Target, an Asp/Glu racemase from Pseudomonadota: MTDTPPDAPPPPDALGDRQKIGVVVPSTNTIVQPETDAVRVTGVTFHIGRIPISNKKISTDNFLDHVAAMRAGIETATDQVMTAGVDSLIMGVALEAFWGGLAGSEDLKAKLSAHAGVPVILGSDAVAAGLRAFGAKRIAVLTPHMPKGDEQVRNWLTEAGFEVTALKGLECASPRAIAQVPEARIRAELQALDAPEVDALVQVGTNLAGAAVCAEAERWLGKPAIAINTVSAWAAMRQAGIADRVRGRGRILEDH

Starting design, a minibinder of 63 residues: MSEDFSPKTRRTLEKLKQSDFNKKFQAALRQASAEGNDDPMDVFLDLTSDPKNLKEFWDLFFE

Co-folded model of the target and the binder:
């Protein structure tokens, strides 16, 4: 039969009784889901919407096809995850979150939020919020991107008030290649990016398996190391008033 | 090949192809090629670094 009228809320989910959070990712992404699940707290559940894309190499001949599929897929994946009645959305695409500076990311967030009817968390905003929680100003950044994507990340972070003292783009050749970067390589790159003047390290790229490595690295760096999937989950929980601390998954979740 | 796309993707592709944004993009591709750069992602990111062009691009998809 038809459900309750609008002035009587539905009963809560049995497992996600505090918050259901959607996460929209490219279908080739194999990292967001396990990294996000690793930081779940009681009463919070994460639900994945997948943007159908291929691992095909991008060329001039197929570029518009790729763009059209990604853009149409964002709306479709969002609509799909919204059928679960999620309370907010994390957009698990990193480059688009940094695209076009603060003005560009705010426009995208507003459009996605208007479409979905719930708050939208961009990884860029979450990184900035996490860095501010640590009082960090001078940062070193690891990305899986090519130089033009690196420029977008650097420009966004600079506009947000941070000094990017170093940036390493891994120039991954395909979406799946990002997830294939071994943890040992990520560890080595974080070590190489560190310097006495760096207040915090930031790992960008939602398909780069940096969450566990960043959490571990904080012990031997003695400073914050923020992985984008960790801080996105943190931001989504904090904006919902969920202040539970999570041990062993990074200082952002332990201390803030 | 367009038959491998969902109906939504096909509509999106046709909208993009017919857009003023794509006219600008194709012109930028021709200019970049003349200058020795034929990477379409680089050209796309350069074009959309202008907030006006980026907004025009996003407006195609969020109605």
């Amino acid at each position: 039969m038809t459900d309750t009228p609008p002035d009587a809320p539905p009963p809560p989910d049995a497992l996600g009784d505090r918050q259901k959070i959607g996460v929209v990712v490219p279908s080739t992404n194999t990292i967001v889901q396990p990294e996000t699940d690793a930081v779940r707290v009681t009463g919070v559940t994460f639900h994945i919407g997948r943007i159908p894309i291929s691992n095909k190499k991008i060329s001039t001949d197929n570029f518009l096809d790729h763009v059209a599929a990604m853009r149409a897929g964002i709306e479709t994946a969002t609509d799909q995850v919204m059928t679960a009645g999620v309370d907010s959305l994390i957009m698990g695409v990193a480059l688009e979150a940094f695209w076009g500076g603060l003005a560009g990311s705010e426009d995208l967030k507003a459009k996605l939020s208007a479409h979905a009817g719930v708050p939208v968390i961009l990884g860029s905003d979450a990184v900035a919020a996490g860095l501010r929680a640590f009082g960090a100003k001078r940062i070193a950044v690891l990305t899986p991107h090519m130089p033009k994507g690196d420029e977008q990340v650097r420009n966004w972070l600079t506009e947000a008030g941070f000094e990017v003292t170093a940036l390493k783009g891994l120039e991954c050749a395909s979406p799946r290649a990002i997830a294939q970067v071994p943890e040992a390589r990520i560890r080595a790159e974080l070590q190489a990016l560190d310097a006495p003047e760096v207040d915090a390290l930031v790992q960008v790229g939602t398909n780069l398996a940096g969450a566990a490595v960043c959490a571990e690295a904080e012990r031997w760096l003695g400073k914050p190391a923020i992985a984008i999937n960790t801080v996105s989950a943190w931001a989504a929980m904090r904006q919902a008033g969920i202040a539970d601390r999570v041990r062993g998954r990074g200082r952002i979740l332990e201390d803030h | 090949m367009s038959e491998d796309f969902s109906p939504k993707t096909r509509r999106t592709l046709e909208k993009l192809k017919q857009s003023d944004f794509n006219k600008k993009f194709q012109a930028a591709l021709r200019q970049a090629s003349a200058e020795g750069n034929d990477d379409p992602m680089d050209v796309f990111l350069d074009l959309t670094s202008d907030p006006k062009n980026l907004k025009e691009f996003w407006d195609l998809f969020f109605e």

The site centres on a target helix that presents the nonpolar residues F63, L64, V67, A68, A69 and A72 among the charged D65, R71 and E75. Target loops add T60 and W99, and other helices contribute L108, K111, L112 and K148. The binder meets this surface with its four helices and its N-terminal loop.

All structures and outcomes here come from comparing computed models, and none has been measured. Each variant is made from and compared with the reference, the best design so far, which is initially the starting design. Mutations always refer to the binder.

## Variant 1: K8→N

Binder K8, in helix 1, rests against target A72 and forms a salt bridge with target E75. With K8→N, computed binding is essentially unchanged, and the starting design remains the reference. The shorter, neutral asparagine only grazes target A72 and T76. The salt bridge therefore seems to contribute little, as is common for ion pairs exposed to water.

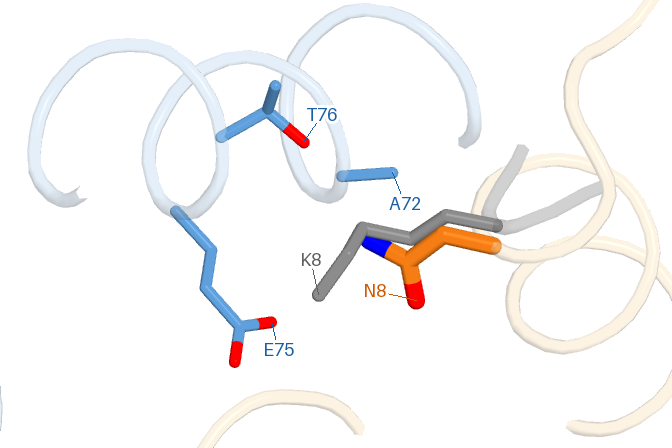
K8→N beside target A72, E75 and T76, with the old side chain in gray, the new one in orange and target residues in blue. Throughout, dashed lines are the polar contacts of just the one model drawn; only those that persist from model to model count as bonds in the text.

## Variant 2: F25→Y/F44→D

Binder F25, in helix 2, contacts target F63 and L64, while F44, in helix 3, lies against target F63 and W99. The double mutant is a poorer predicted binder and is set aside.

Y25 keeps target F63 but loses L64. D44 also keeps F63, and trades target W99 for a salt bridge with R71. Binder K8 and T9 lose contacts with the target's alanines. The new ion pair probably does not repay the cost of making a hydrophobic cluster more polar, although the effects of the two mutations cannot be separated.

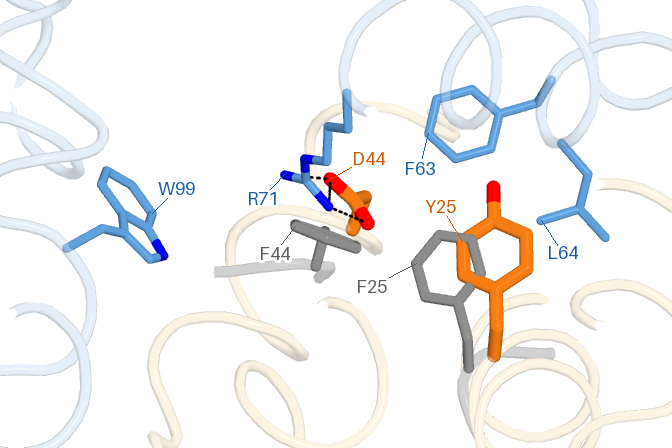
F25→Y/F44→D with target F63, L64, R71 and W99.

## Variant 3: F44→Y

This mutation adds a hydroxyl to the helix 3 ring that touches target F63 and W99. Computed binding goes up, and the variant becomes the reference.

Y44 stays against target F63, contacts V67 in place of W99, and forms a hydrogen bond with R71. Nearby, binder D42 gains a salt bridge with target K148, while helix 1 gives up some packing. Tyrosine probably suits this position because it offers the arginine a polar partner and, unlike aspartate, retains a ring for the nonpolar surface.

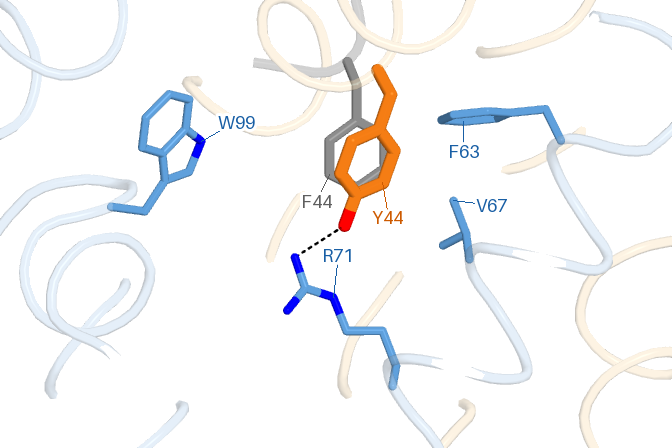
F44→Y with target F63, V67, R71 and W99.

## Variant 4: P40→V/F61→W

Binder P40, in helix 3, sits against target T60 and F63, and F61, in helix 4, against target A68 and R71. When both are replaced, computed binding goes down sharply, so variant 3 remains the reference. The binder can no longer be placed reliably on the target, leaving no new contacts to interpret. Either the loss of proline's backbone constraint or the added bulk of tryptophan could be responsible.

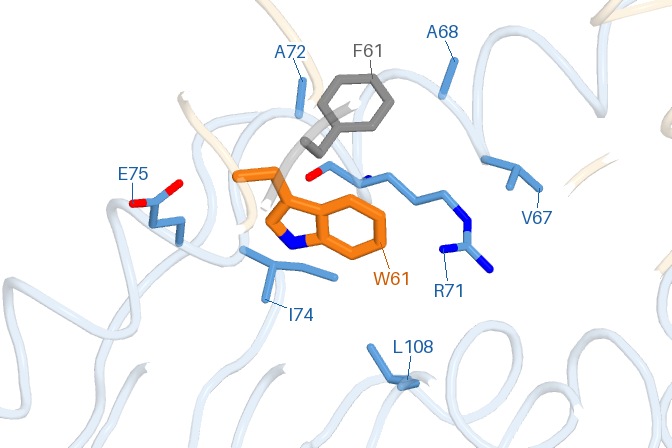
F61→W with target V67, A68, R71, A72, I74, E75 and L108.

## Variant 5: P40→S/D59→Y

Serine replaces the proline that contacts target T60 and F63. Tyrosine replaces binder D59, in helix 4, which pairs with target K111 and lies near the like-charged target D107. The result is a far poorer predicted binder, and neither mutation is kept. Its position on the target is again uncertain. The shared loss of P40 points toward that residue, but removing the charge at binder position 59 may also matter.

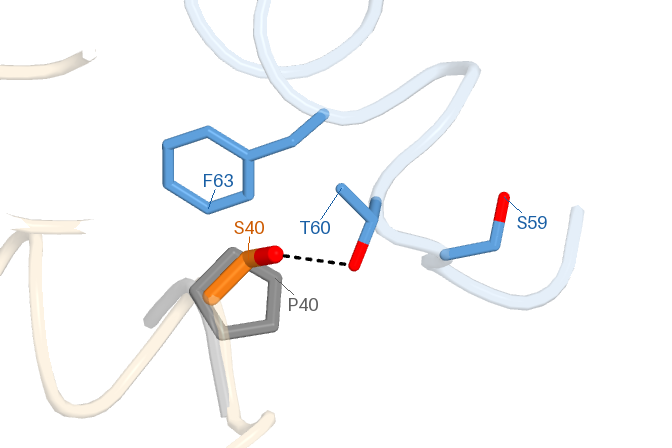
P40→S with target S59, T60 and F63.

## Variant 6: P40→V

Here P40→V is made alone, changing only the binder residue that meets target T60 and F63. Computed binding goes down steeply, and the reference is retained. The model settles on no dependable arrangement, so this mutation is enough to reproduce the loss in variant 4, and the effect of F61→W remains unknown. In this background, the rigid proline may help hold helix 3 against the target.

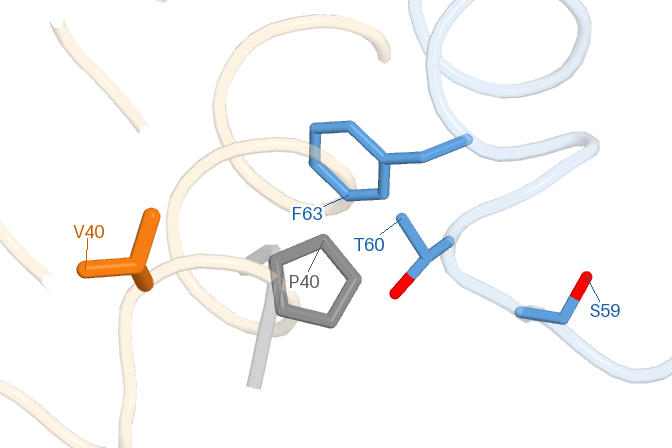
P40→V with target S59, T60 and F63, the variant superimposed on the earlier design's pose.

## Variant 7: E3→D/L13→A

Binder E3, in the N-terminal loop, only brushes target K56, whereas L13, in helix 1, contacts target L64, D65 and A68. Computed binding holds about level, and the mutations are not carried forward.

D3 has no persistent partner, and A13 scarcely reaches target D65 and A68. New contacts elsewhere may offset the lost leucine packing: binder T12 meets target A68, binder K17 pairs with target D65, and binder L54 touches target G104.

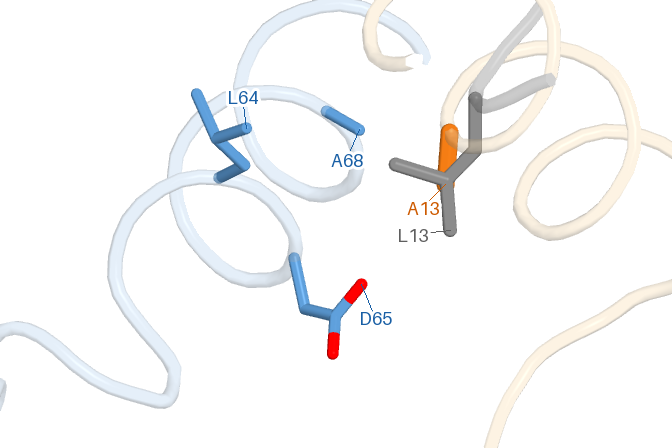
L13→A with target L64, D65 and A68.

## Variant 8: T9→D

T9→D puts a negative charge at a helix 1 position that rests on target A72. The variant is neither a better nor a poorer predicted binder, and variant 3 stays in place. D9 makes only glancing contact with that alanine. Binder L13 loses target L64 and A68, while binder F5 gains A68 and binder K17 pairs with target D65. This part of the interface appears able to exchange contacts at little cost.

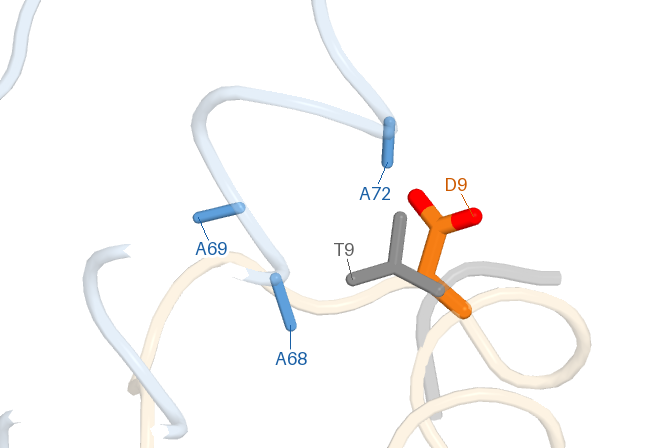
T9→D with target A68, A69 and A72.

## Variant 9: E3→L/D42→A

Two acidic binder residues are replaced: E3, marginally in touch with target K56, and D42, in helix 3, which forms a salt bridge with target K148. Computed binding goes down, and the pair is dropped. Neither L3 nor A42 keeps a stable contact with the target. Losing the salt bridge is the more plausible cause, given how little E3 touches, but no variant tests D42→A alone.

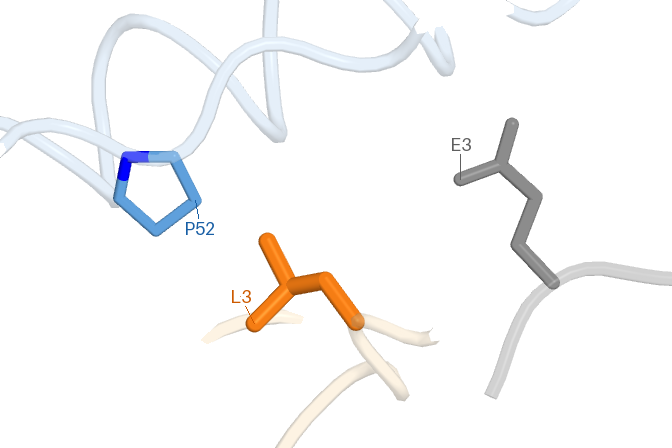
E3→L with target P52, the old binder superimposed on the new pose.

## Variant 10: T12→W/P40→V

In the reference, binder T12, in helix 1, has no consistent target contact, and P40 lies against target T60 and F63. The double mutant is a far better predicted binder and becomes the reference, with F44→Y retained.

W12 spreads across target V67, A68 and R71, and V40 reaches target I58 and S59 as well as T60 and F63. Binder F5 and T9 gain packing with target A68, and binder L16 with target V67. Some contacts disappear, including the hydrogen bond from binder Y44 to target R71.

This design differs from variant 6 only by T12→W, so the tryptophan turns a large predicted loss into a large gain. Its broad ring probably anchors helix 1 firmly enough for valine to be accommodated in helix 3. Whether V40 improves on proline once W12 is present is untested.

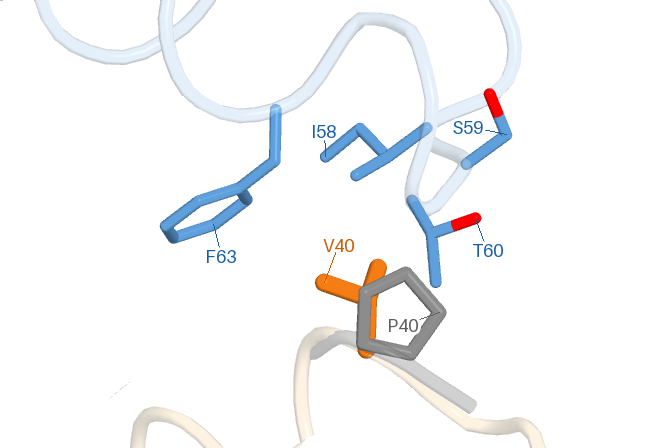
P40→V with target I58, S59, T60 and F63.

## Variant 11: E3→Q/L45→I

Binder E3 now skims target D65, and L45, in helix 3, lies against target W99. With E3→Q/L45→I, computed binding goes down by a wide margin, leaving variant 10 as the reference.

No trustworthy placement emerges, so contacts cannot explain the result. Isoleucine branches closer to the backbone than leucine and may fit the helix or the target tryptophan less well. That makes L45→I the likelier cause, although it is not isolated.

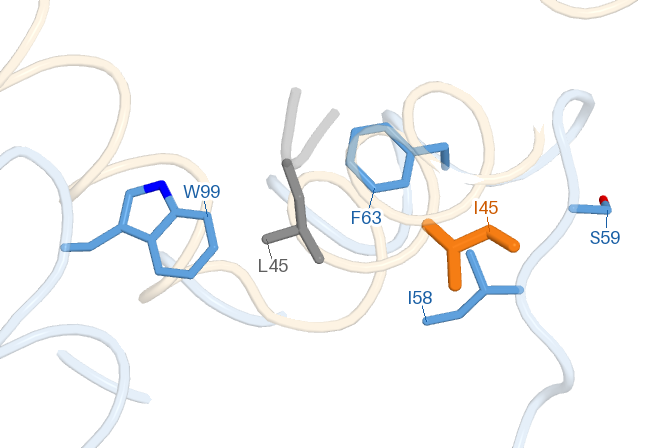
L45→I with target I58, S59, F63 and W99, the variant superimposed on the earlier design's pose.

## Variant 12: V40→K/M41→W

These neighbours in helix 3 share a patch, with binder V40 touching target I58, S59, T60 and F63, and binder M41 touching I58 and F63. Computed binding shows no clear change, and the reference stands.

K40 lies along target T60 and F63 and hydrogen-bonds to the T60 backbone, while W41 keeps the methionine's partners. With W12 present, this patch seems to accept quite different side chains that still cover target F63, which lysine can do with its aliphatic stem.

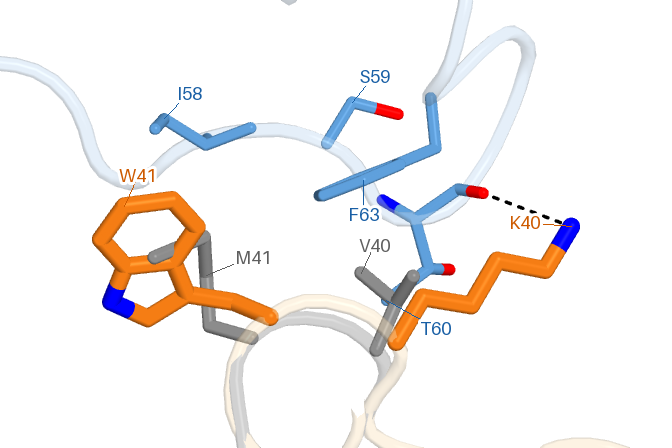
V40→K/M41→W with target I58, S59, T60 and F63.

## Variant 13: D59→E

D59→E lengthens by one methylene the helix 4 side chain that pairs with target K111 and sits near target D107. The variant is a much poorer predicted binder and is not kept.

E59 finds no lasting contact with the target. Binder W58 also loses its packing against target K111, and binder L13 loses target D65. Since the charge is the same, the result suggests that aspartate's shorter reach matters, perhaps by holding the lysine where W58 can lie against it.

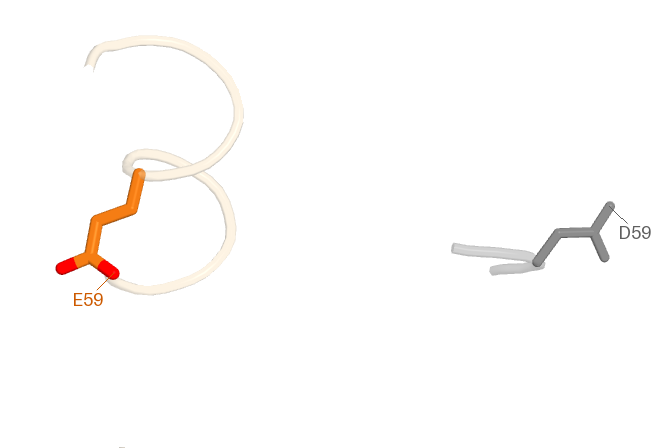
D59→E, with the old binder superimposed on the new pose and no target residue near enough to be drawn.

## Variant 14: M1→E

Binder M1, at the N-terminus, makes a backbone hydrogen bond with target K56. After M1→E, computed binding stays about where it was, and the reference is unchanged. E1 only brushes that lysine and forms no salt bridge despite the opposite charge. The chain end is probably too mobile for either contact to count for much.

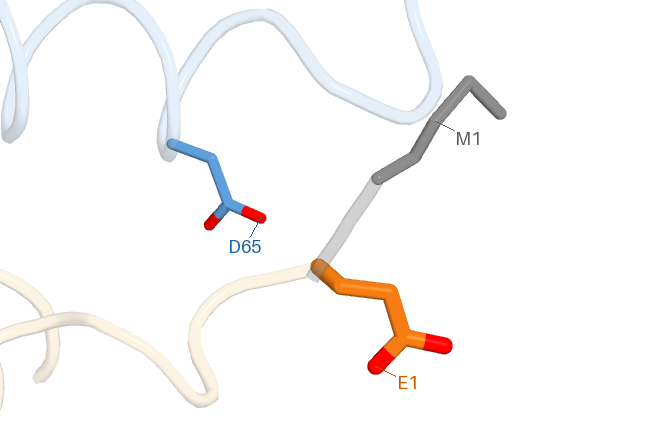
M1→E with target D65, the old binder superimposed on the new pose.

## Variant 15: W12→R

Arginine replaces the helix 1 tryptophan that covers target V67, A68 and R71. Computed binding goes down heavily, and W12 is retained. The model gives no reliable bound position from which to read contacts. A flexible, positive side chain is likely a poor substitute for a flat ring on this patch, and it may be repelled by target R71.

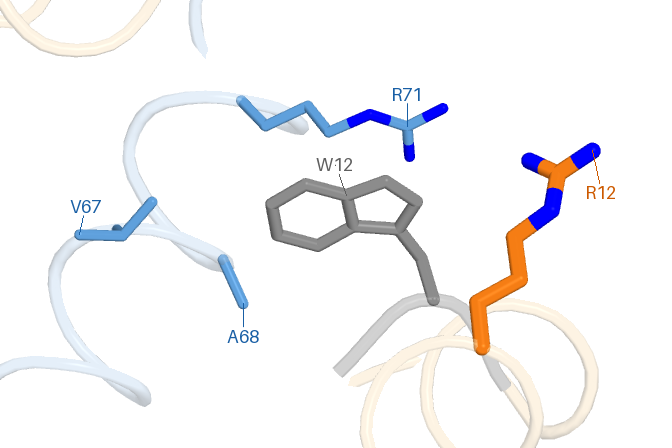
W12→R with target V67, A68 and R71, the variant superimposed on the earlier design's pose.

## Variant 16: W12→F

W12→F places a smaller aromatic ring at the binder position facing target V67, A68 and R71. This is a far poorer predicted binder, so the reference again keeps W12. The placement is too uncertain to assign contacts, but aromatic character alone appears insufficient. Threonine, arginine and phenylalanine all fare badly alongside binder V40, which suggests that the size and shape of the indole are what this patch requires.

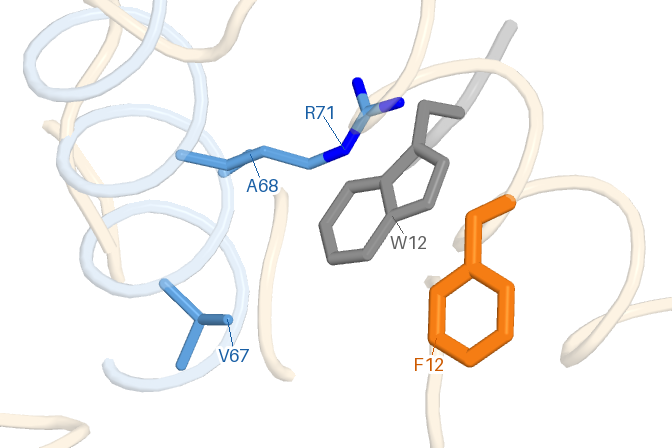
W12→F with target V67, A68 and R71, the variant superimposed on the earlier design's pose.

## The final design and the target's preferences

The best design overall is variant 10, which carries T12→W/P40→V/F44→Y. It is a far better predicted binder than the starting design, and its interface is modelled with confidence.

Final sequence: MSEDFSPKTRRWLEKLKQSDFNKKFQAALRQASAEGNDDVMDVYLDLTSDPKNLKEFWDLFFE

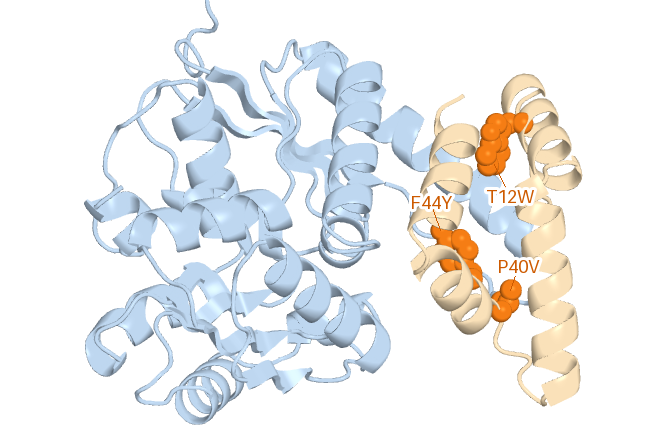
The whole final complex, with the target in pale blue, the binder in pale orange and the side chains that differ from the start as orange spheres.

The predictions favor broad nonpolar coverage of the target helix from F63 to R71. The clearest preference is for tryptophan at binder position 12, over target V67, A68 and R71. Binder position 44 favors an aromatic ring against target F63, with tyrosine ahead of phenylalanine, although its hydrogen bond is absent from the final model. Binder position 40 favors proline when W12 is absent. With W12, it accepts valine, or lysine together with W41.

Beyond that helix, the predictions favor aspartate at binder position 59, paired with target K111. Less certainly, because the evidence comes from double mutants, they favor binder L45 against target W99 and an acidic residue at binder position 42 beside target K148. Binder L16, F25, L54, F57, W58, F61 and F62 supply further hydrophobic packing, though none is tested alone. The mutations tried at binder positions 1, 8, 9 and 13 make little difference.

The changes to avoid, by these predictions, are a smaller or positive side chain at binder position 12, removal of P40 without W12, and probably added charge in the cluster around target F63. Chemical similarity is an unreliable guide here, since W12→F and D59→E each preserve the character of the side chain and each sharply lower computed binding.